The target is a bacterial SCP domain-containing protein, and the binder is an antibody Fv with a heavy chain (HC) and a light chain (LC).

Target sequence: MLDLTNAARAQGRTCGATAYAAAPALTLNTQLGQAAQGHAADMAAQNYFSHTSKDGRTAGQRIAAAGYAYRTWGENIIAGQPTAQAAVDGWLKSEGHCKNIMNPNFRELGVGYAYKSGTEFGHYWVQNLGTR

Starting Fv: VH: EVQLQESGPSLVKPSQTLSLTCSVTGDLEDFSYWSWIRKFPGNKLEYMGYILFSGTYSYHPSLKSRISITRDTSKNQYYLQLNSVTTEDTATYYCASGETEVWGAGTTVTVSS VL: DIVLTQSPATLSVTPGDSVSLSCRASQSVKNHLHWYQQKSHESPRLLIKYTDKRVSGIPSRFSGSGSGTDFTLSINSVETEDFGMYFCQQLKNSSRTFGGGTKLEIK

Co-folded model of the target and the binder:
């Protein structure tokens, strides 16, 4: 996930109608990772797919609860994609998700993935982006 | 904020295909997939199906032989096709976010000769 | 398929009354049940997610409870703006079935 996200950021691209220059490489952050993994696992365990968790928290609230003192944050989620490459490719085809990936203000990344047979989508991916 | 707007014909003849468009604008990051629902005369709601921006979809079992839900992610548009319509398909058609959190205004479709 | 039965079909009340609307599922939906309000000439509005999670912006007089097959929407001290149709929906499986609705009307 990190290498794929950084490969996308390493070259200029257009998200919808907006052109983005290449953005600096992201580094992994453990607190963003805990928030992202917690949400991916929750979506799989409880069989739902939403930015708002079942306890009512937004992504920003989950990120803060993990101890990340964000200045800004972003979240991309996707379900049903069996590989990290498919997840990143899916996000890049969507204007809003592409803008999150290409945002030059983000410096750090957290990644979450869960699989559970019998859920509606099976595979659940979470990408949390941030800067402090 | 996300806004959804349905568009398409208000009148369709029996045996034809109903084609509707859902246009989505605003902060698209809040939602990752989209639903179609219809409301029959008499206030009965039927969930028709959904599509993720990735192309993954699901249809209500009673409709799966006649329904197609597709998308054009470059236009943020989602499409409903319902084949071989009858007068029983007369309804108000809504698009909504994936877990039906935010709804479009709806478009009324009458199936009549 | 999962059938949701709402009762009563119609509930006539005076503003200020407290009411409970019932939704019964033909099989367990765990907590995967949403509640909607639909006023005349409006689209449905999500009130409650997952049995008891009130959506942001929904007045605190609305609350949900229940589990499995028996669910309740409670409105404490009904206001004039609350009259209209109320629907439950299960999201346990992909058919995402709605109930037949309860009409809340002024007495």
């Amino acid at each position: 996930m990190l290498d794929l996200t950084n490969a996308a950021r390493a070259q200029g691209r257009t998200c919808g109608a907006t052109a983005y220059a290449a953005a600096p490489a992201l580094t992994l952050n453990t607190q963003l990772g805990q928030a992202a993994q917690g949400h991916a696992a929750d979506m799989a365990a409880q069989n739902y797919f939403s930015h708002t968790s079942k306890d009512g928290r937004t992504a920003g609230q989950r990120i803060a609860a993990a101890g990340y003192a964000y200045r800004t944050w972003g979240e991309n989620i996707i379900a049903g994609q069996p590989t990290a490459q498919a997840a990143v490719d899916g996000w890049l085809k969507s204007e809003g998700h592409c803008k999150n990936i290409m945002n030059p203000n983000f410096r750090e990344l957290g990644v979450g993935y869960a699989y559970k047979s019998g859920t509606e989508f099976g595979h659940y991916w979470v990408q949390n982006l941030g800067t402090r | 904020e996300v806004q959804l707007q349905e568009s398409g014909p208000s009148l369709v003849k029996p045996s034809q295909t109903l084609s509707l468009t859902c246009s989505v604008t605003g902060d698209l990051e809040d939602f990752s997939y989209w639903s179609w629902i219809r409301k029959f005369p008499g206030n009965k709601l039927e969930y028709m199906g959904y599509i993720l921006f990735s192309g993954t979809y699901s249809y209500h079992p009673s409709l799966k032989s006649r329904i197609s839900i597709t998308r054009d992610t470059s236009k943020n548009q989602y499409y409903l096709q319902l084949n071989s319509v009858t007068t029983e398909d007369t309804a108000t058609y809504y698009c909504a976010s994936g877990e039906t959190e935010v709804w479009g205004a709806g478009t009324t479709v009458t199936v009549s000769s | 398929d999962i059938v949701l039965t709402q009762s009563p079909a119609t509930l006539s009340v005076t503003p200020g009354d407290s009411v409970s609307l019932s939704c019964r599922a033909s099989q367990s939906v765990k907590n995967h049940l949403h509640w909607y309000q639909q006023k005349s000439h409006e689209s449905p509005r999500l009130l409650i997610k997952y049995t008891d999670k009130r959506v942001s912006g929904i007045p605190s007089r609305f609350s949900g409870s229940g589990s499995g097959t028996d669910f309740t929407l409670s409105i404490n001290s009904v206001e004039t703006e609350d009259f209209g149709m109320y629907f439950c929906q299960q999201l346990k499986n992909s058919s995402r079935t709605f109930g037949g609705g309860t009409k809340l009307e002024i007495k």

The site spans Q46 to K54, I77 to Q81, a largely helical stretch from G90 to N100, and a loop bearing E120 and F121. Numbering runs sequentially along each chain. Antibody residues carry HC or LC, and unprefixed residues are the target's. All structures are modeled, and every binding outcome is a prediction from those models, not a measurement. Each design is compared with the reference, the best design so far.

## Design 1: HC 53 and 99

Modeling suggests that HC F53S with HC E99I greatly loosens binding. In the starting Fv, HC F53 in CDR-H2 lies against I78, G90, W91, S94 and H97, while HC E99 in CDR-H3 hydrogen-bonds to the F49 backbone. No reliable pose emerges, but serine probably cannot cover the ring's patch, and isoleucine has no polar side chain.

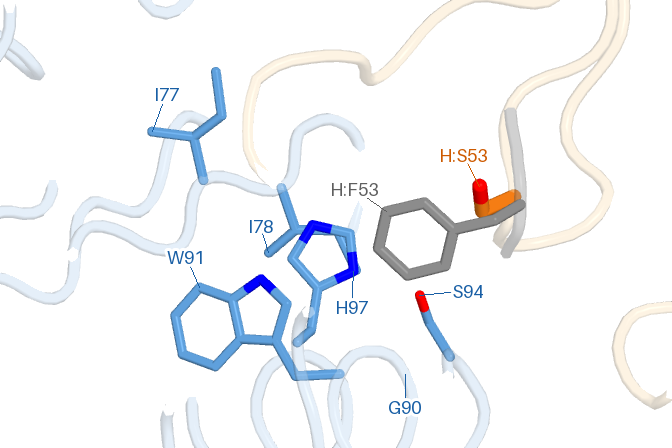
HC F53S laid onto the earlier pose near I78, W91 and H97, with the old side chain gray, the new one orange and target residues blue. Here and below, any dashes link polar atoms that lie close in one sampled model; the text counts only contacts that most of the models share.

## Design 2: HC 54 and LC 32

HC S54P and LC H32N render the Fv less sticky in the prediction. HC S54 only grazes I78 and Q81, whereas LC H32 in CDR-L1 hydrogen-bonds to K54 and the Q46 backbone. The new pose is uncertain; proline may strain CDR-H2, or asparagine may fall short of histidine's partners.

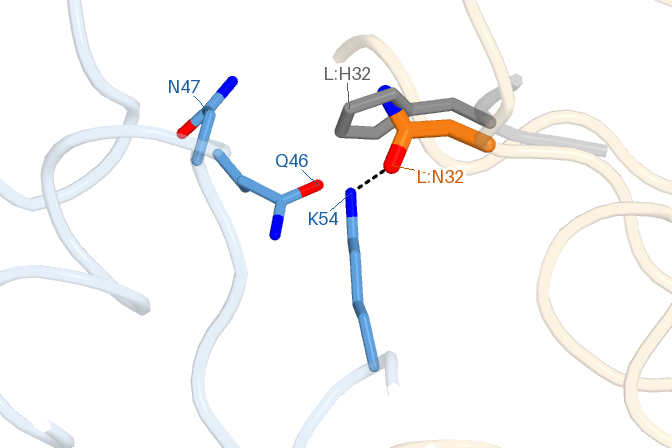
LC H32N beside Q46, N47 and K54.

## Design 3: HC 33, 52 and 53

Predicted binding with HC Y33H, HC L52V and HC F53L worsens sharply. HC Y33 in CDR-H1 and HC L52 both rest on F49 and F121, with the leucine also touching A79. All the replacements are smaller, so lost nonpolar surface is a plausible cause, though the complex cannot be placed with confidence.

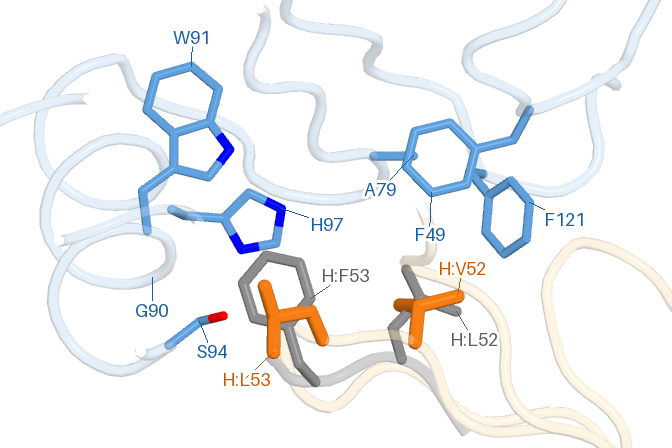
HC F53L and HC L52V laid onto the earlier pose near F49, W91, H97 and F121.

## Design 4: LC 94 and 96

Swapped into the reference, LC S94W and LC R96K severely impair modeled binding. In CDR-L3, LC S94 brushes E120 and LC R96 forms a salt bridge with it. No dependable pose results. Lysine keeps the charge but lacks arginine's hydrogen-bonding geometry, and tryptophan may crowd the pairing.

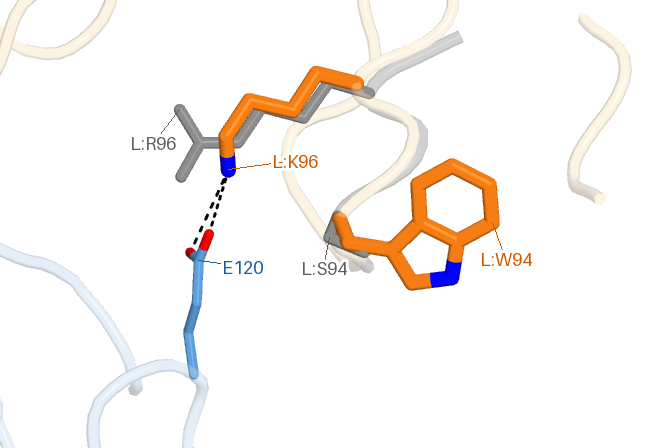
LC R96K and LC S94W near E120.

## Design 5: HC 31 and 53, LC 31

HC F31D, HC F53I and LC N31D together boost predicted binding. HC F31 only skims H51, whereas its replacement lies against H97 and hydrogen-bonds to it. LC D31 turns a hydrogen bond with the positive K54 into a salt bridge. HC I53 retains I78, W91 and H97 but gives up G90 and S94.

Elsewhere, HC S54 engages Q81 and the A79 backbone, and HC E29 loses N100. The new polar pairings may outweigh the reduced packing. This design becomes the reference.

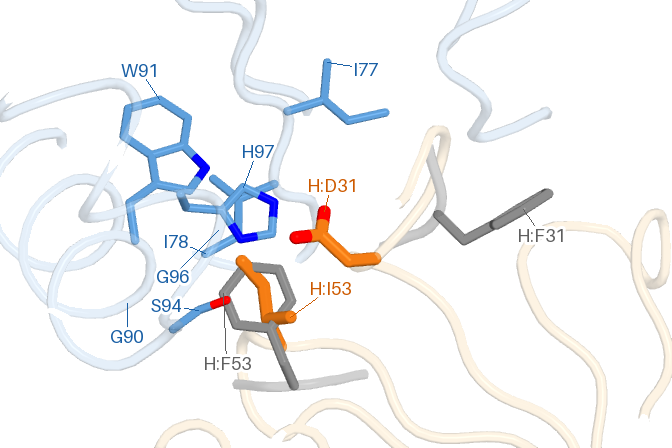
HC F53I and HC F31D near I78, W91 and H97.

## Design 6: HC 52 and 53

Carrying HC L52I and HC I53Y, the Fv is heavily impaired in computed binding. HC I52 abandons F49 and F121 and scarcely reaches A79. HC Y53 meets S94 and H97 but leaves I78 and W91, and HC S32 loses a hydrogen bond to the I77 backbone. Isoleucine's branching and tyrosine's hydroxyl may each fit these nonpolar surfaces poorly.

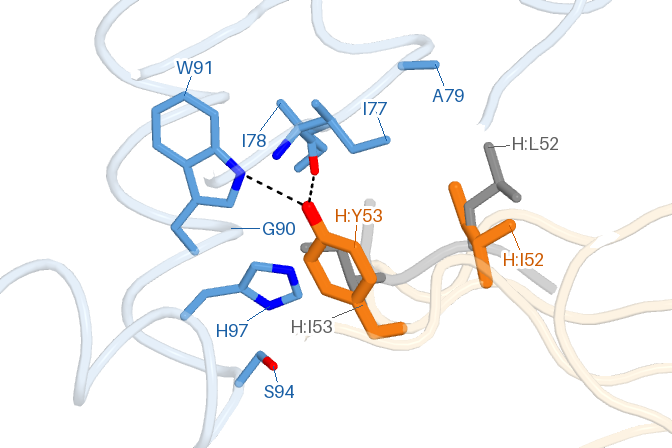
HC I53Y and HC L52I near I78, A79, W91 and H97.

## Design 7: HC 33 and 54, LC 31

The model suggests that HC Y33I, HC S54R and LC D31V loosen binding substantially, and it gives no trustworthy pose. Valine cannot keep the K54 salt bridge, and arginine may be too large where HC S54 nestles against I78, A79 and Q81. The effect of replacing HC Y33, which touches F49, cannot be separated from these.

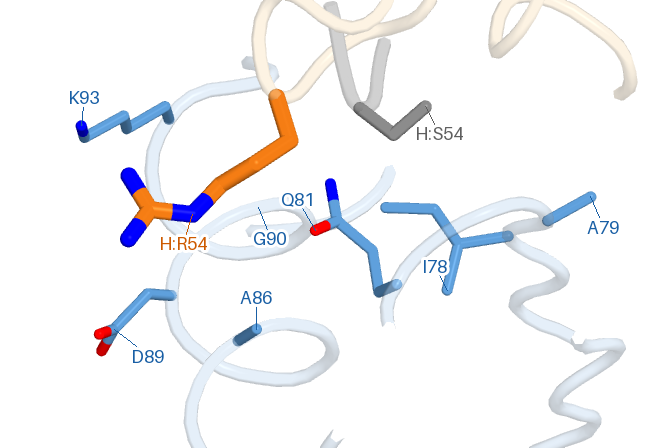
HC S54R near I78, A79 and Q81.

## Design 8: HC 31 and 53, LC 94

HC D31S, HC I53V and LC S94Q make the Fv less sticky in the model. HC S31 loses the hydrogen bond to H97, HC V53 exchanges W91 for S94, and LC Q94 finds no lasting partner. HC S32 also releases the I77 backbone. The shorter side chains around H97 probably grip it less well.

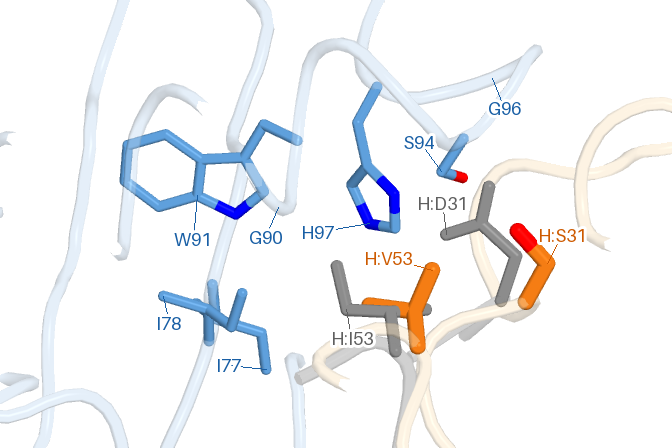
HC I53V and HC D31S near I78, W91, S94 and H97.

## Design 9: HC 33 and 56

Predicted binding with HC Y33I and HC T56I improves. In CDR-H2, HC I56 keeps threonine's contact with F121 and adds G80, consistent with a nonpolar group suiting this surface. HC I33 leaves F49 and barely reaches F121, and HC S32 loses its bond to I77.

The contacts point toward HC I56, although neither substitution is tested alone. Both enter the reference, which also shows that HC I33 from design 7 can be tolerated.

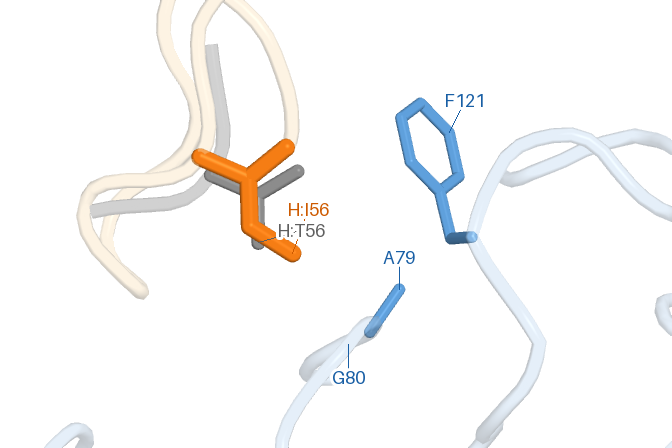
HC T56I beside A79, G80 and F121.

## Design 10: HC 29 and 50, LC 94

Introduced into the reference, HC E29K, HC Y50I and LC S94R impair computed binding. HC I50 keeps F121 but loses tyrosine's packing and hydrogen bond with E120. HC K29 loses a faint contact with H51, and the bonds from HC N76 to E95 and from LC H32 to the N47 backbone disappear. New hydrogen bonds from HC S58 to E120 and from LC R94 to its backbone apparently do not compensate.

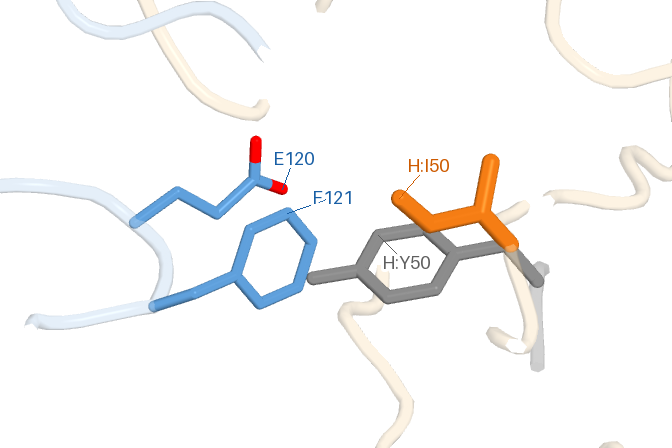
HC Y50I beside E120 and F121.

## Design 11: HC 50 and 53, LC 50

HC Y50M, HC I53W and LC Y50F reduce predicted binding by a wide margin. HC M50 touches E120 and F121 without the tyrosine's hydrogen bond, while LC F50 in CDR-L2 still rests on K54. HC W53 adds G90, W91 and S94, yet HC S54 loses A79 and Q81, and HC S32 leaves F49.

Broader contact is evidently not enough. Tryptophan may be too bulky, or the missing hydroxyl at HC 50 may matter more.

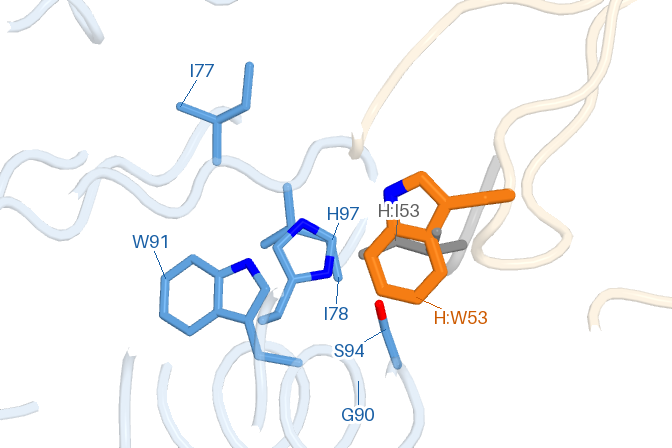
HC I53W against I78, G90, W91, S94 and H97.

## Design 12: HC 53

Carrying HC I53F alone, the Fv is improved in modeled binding and becomes the reference. The restored ring adds W91 and S94 to the current contacts with I78 and H97. HC D30 gains a hydrogen bond to S50, although HC L52 loses A79 and HC S54 loses A79 and Q81.

Phenylalanine appears to fill this patch better than isoleucine, which suggests that the gain in design 5 comes from one or both aspartates.

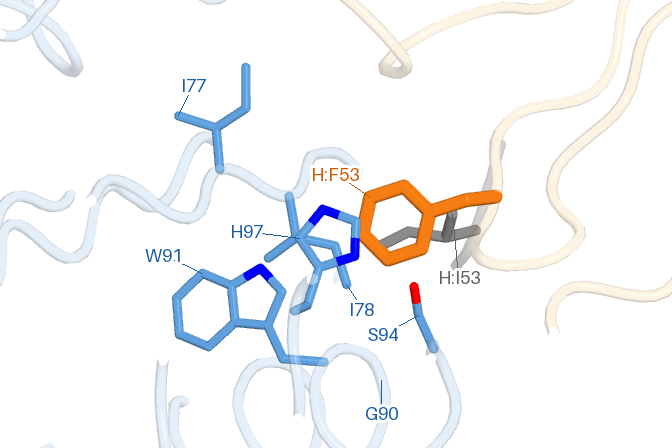
HC I53F against I78, W91, S94 and H97.

## Design 13: HC 52, 56 and 99, LC 96

The prediction is that HC L52F, HC I56M, HC E99Q and LC R96D greatly loosen binding. No credible pose is found. LC D96 replaces the salt-bridge partner of E120 with a like charge, so repulsion is a likely cause. Larger residues at HC 52 and HC 56 could also disturb packing around F121, while HC E99 has only a marginal contact with F49 to lose.

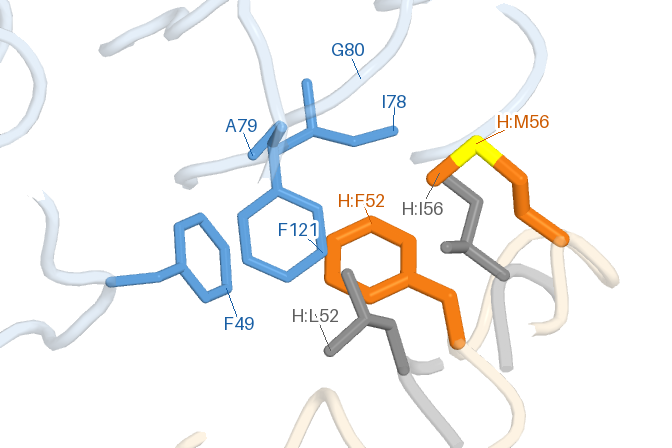
HC L52F and HC I56M near F49, G80 and F121.

## Design 14: HC 99 and LC 92

HC E99N and LC K92Q render the Fv stickier in the model, and both join the reference. In CDR-L3, a glancing contact with N47 becomes a hydrogen bond from the LC Q92 backbone. HC N99 has no persistent partner, but HC I33 now settles against F49 and F121. The benefit may be indirect, since neither new side chain explains it.

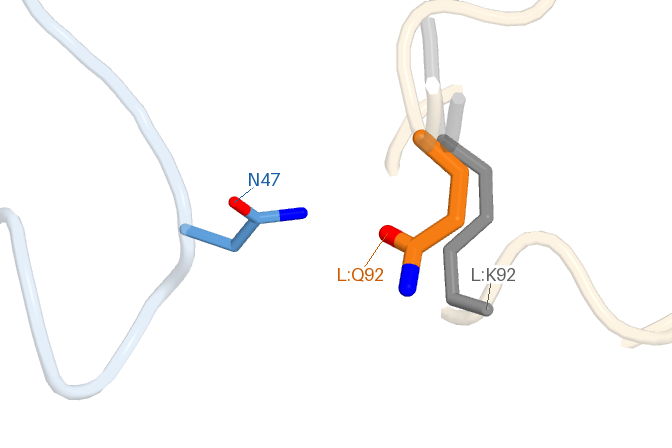
LC K92Q beside N47.

## Design 15: HC 32, 54 and 98, LC 32

Computed binding with HC S32L, HC S54T, HC G98E and LC H32Q improves, and all are kept. HC L32 trades a hydrogen bond to the F49 backbone for packing on both F49 and I77, nonpolar partners that suit leucine. LC Q32 preserves the bonds to the Q46 and N47 backbones and adds K54. HC T54 stays on I78, and HC 98 makes no stable contact before or after.

HC N76 bonds to E95, while HC D30 releases S50 and HC T73 releases the K93 backbone. HC L32 and LC Q32 are plausible contributors, but neither is isolated.

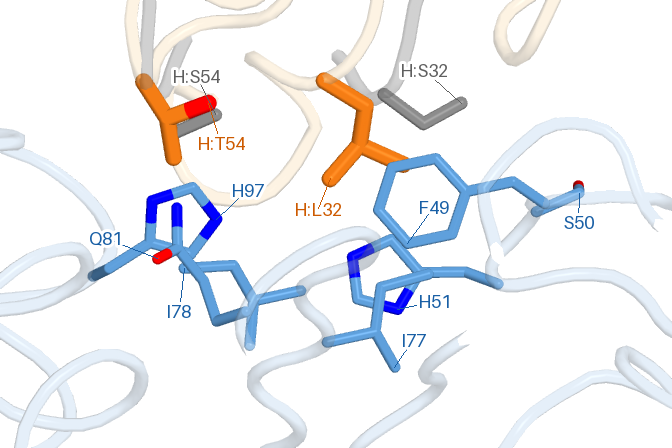
HC S32L and HC S54T near F49, I77 and I78.

## The resulting interface

Design 15 is the best overall, with a confidently modeled interface and predicted binding far stronger than that of the starting Fv.

Final Fv: VH: EVQLQESGPSLVKPSQTLSLTCSVTGDLEDDLIWSWIRKFPGNKLEYMGYILFTGIYSYHPSLKSRISITRDTSKNQYYLQLNSVTTEDTATYYCASENTEVWGAGTTVTVSS VL: DIVLTQSPATLSVTPGDSVSLSCRASQSVKDQLHWYQQKSHESPRLLIKYTDKRVSGIPSRFSGSGSGTDFTLSINSVETEDFGMYFCQQLQNSSRTFGGGTKLEIK

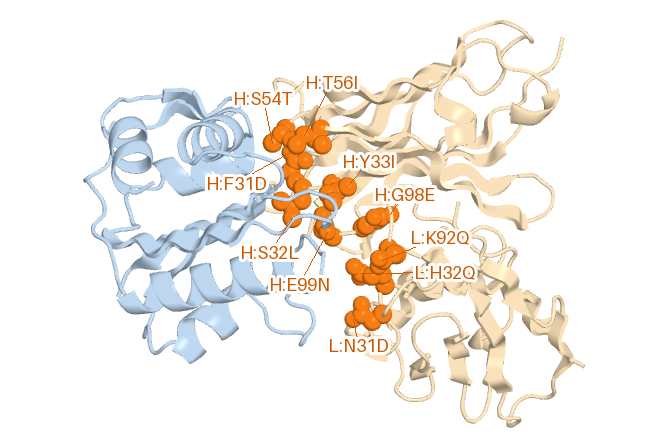
The final complex, with the target pale blue, the Fv pale orange and side chains that differ from the start as orange spheres.

The predictions favor a nonpolar center. Phenylalanine at HC 53 covers I78, W91, S94 and H97, and this is the only preference supported by a lone substitution. Around it, aliphatic side chains suit the surface: HC L32 and HC I33 on F49, HC L52 on F121 and HC I56 on G80.

At the edges, the predictions favor matched polar partners. E120 takes a salt bridge from LC R96 and a hydrogen bond from HC Y50, while K54 pairs with LC D31 and LC Q32. Aspartate at HC 31 accompanies a predicted gain, although its bond to H97 is not among the final contacts.

The substitutions to avoid, all drawn from combined changes, are a small, polar or oversized residue at HC 53, proline or arginine at HC 54, replacement of HC L52 or HC Y50, and removal of the charged partners of K54 and E120.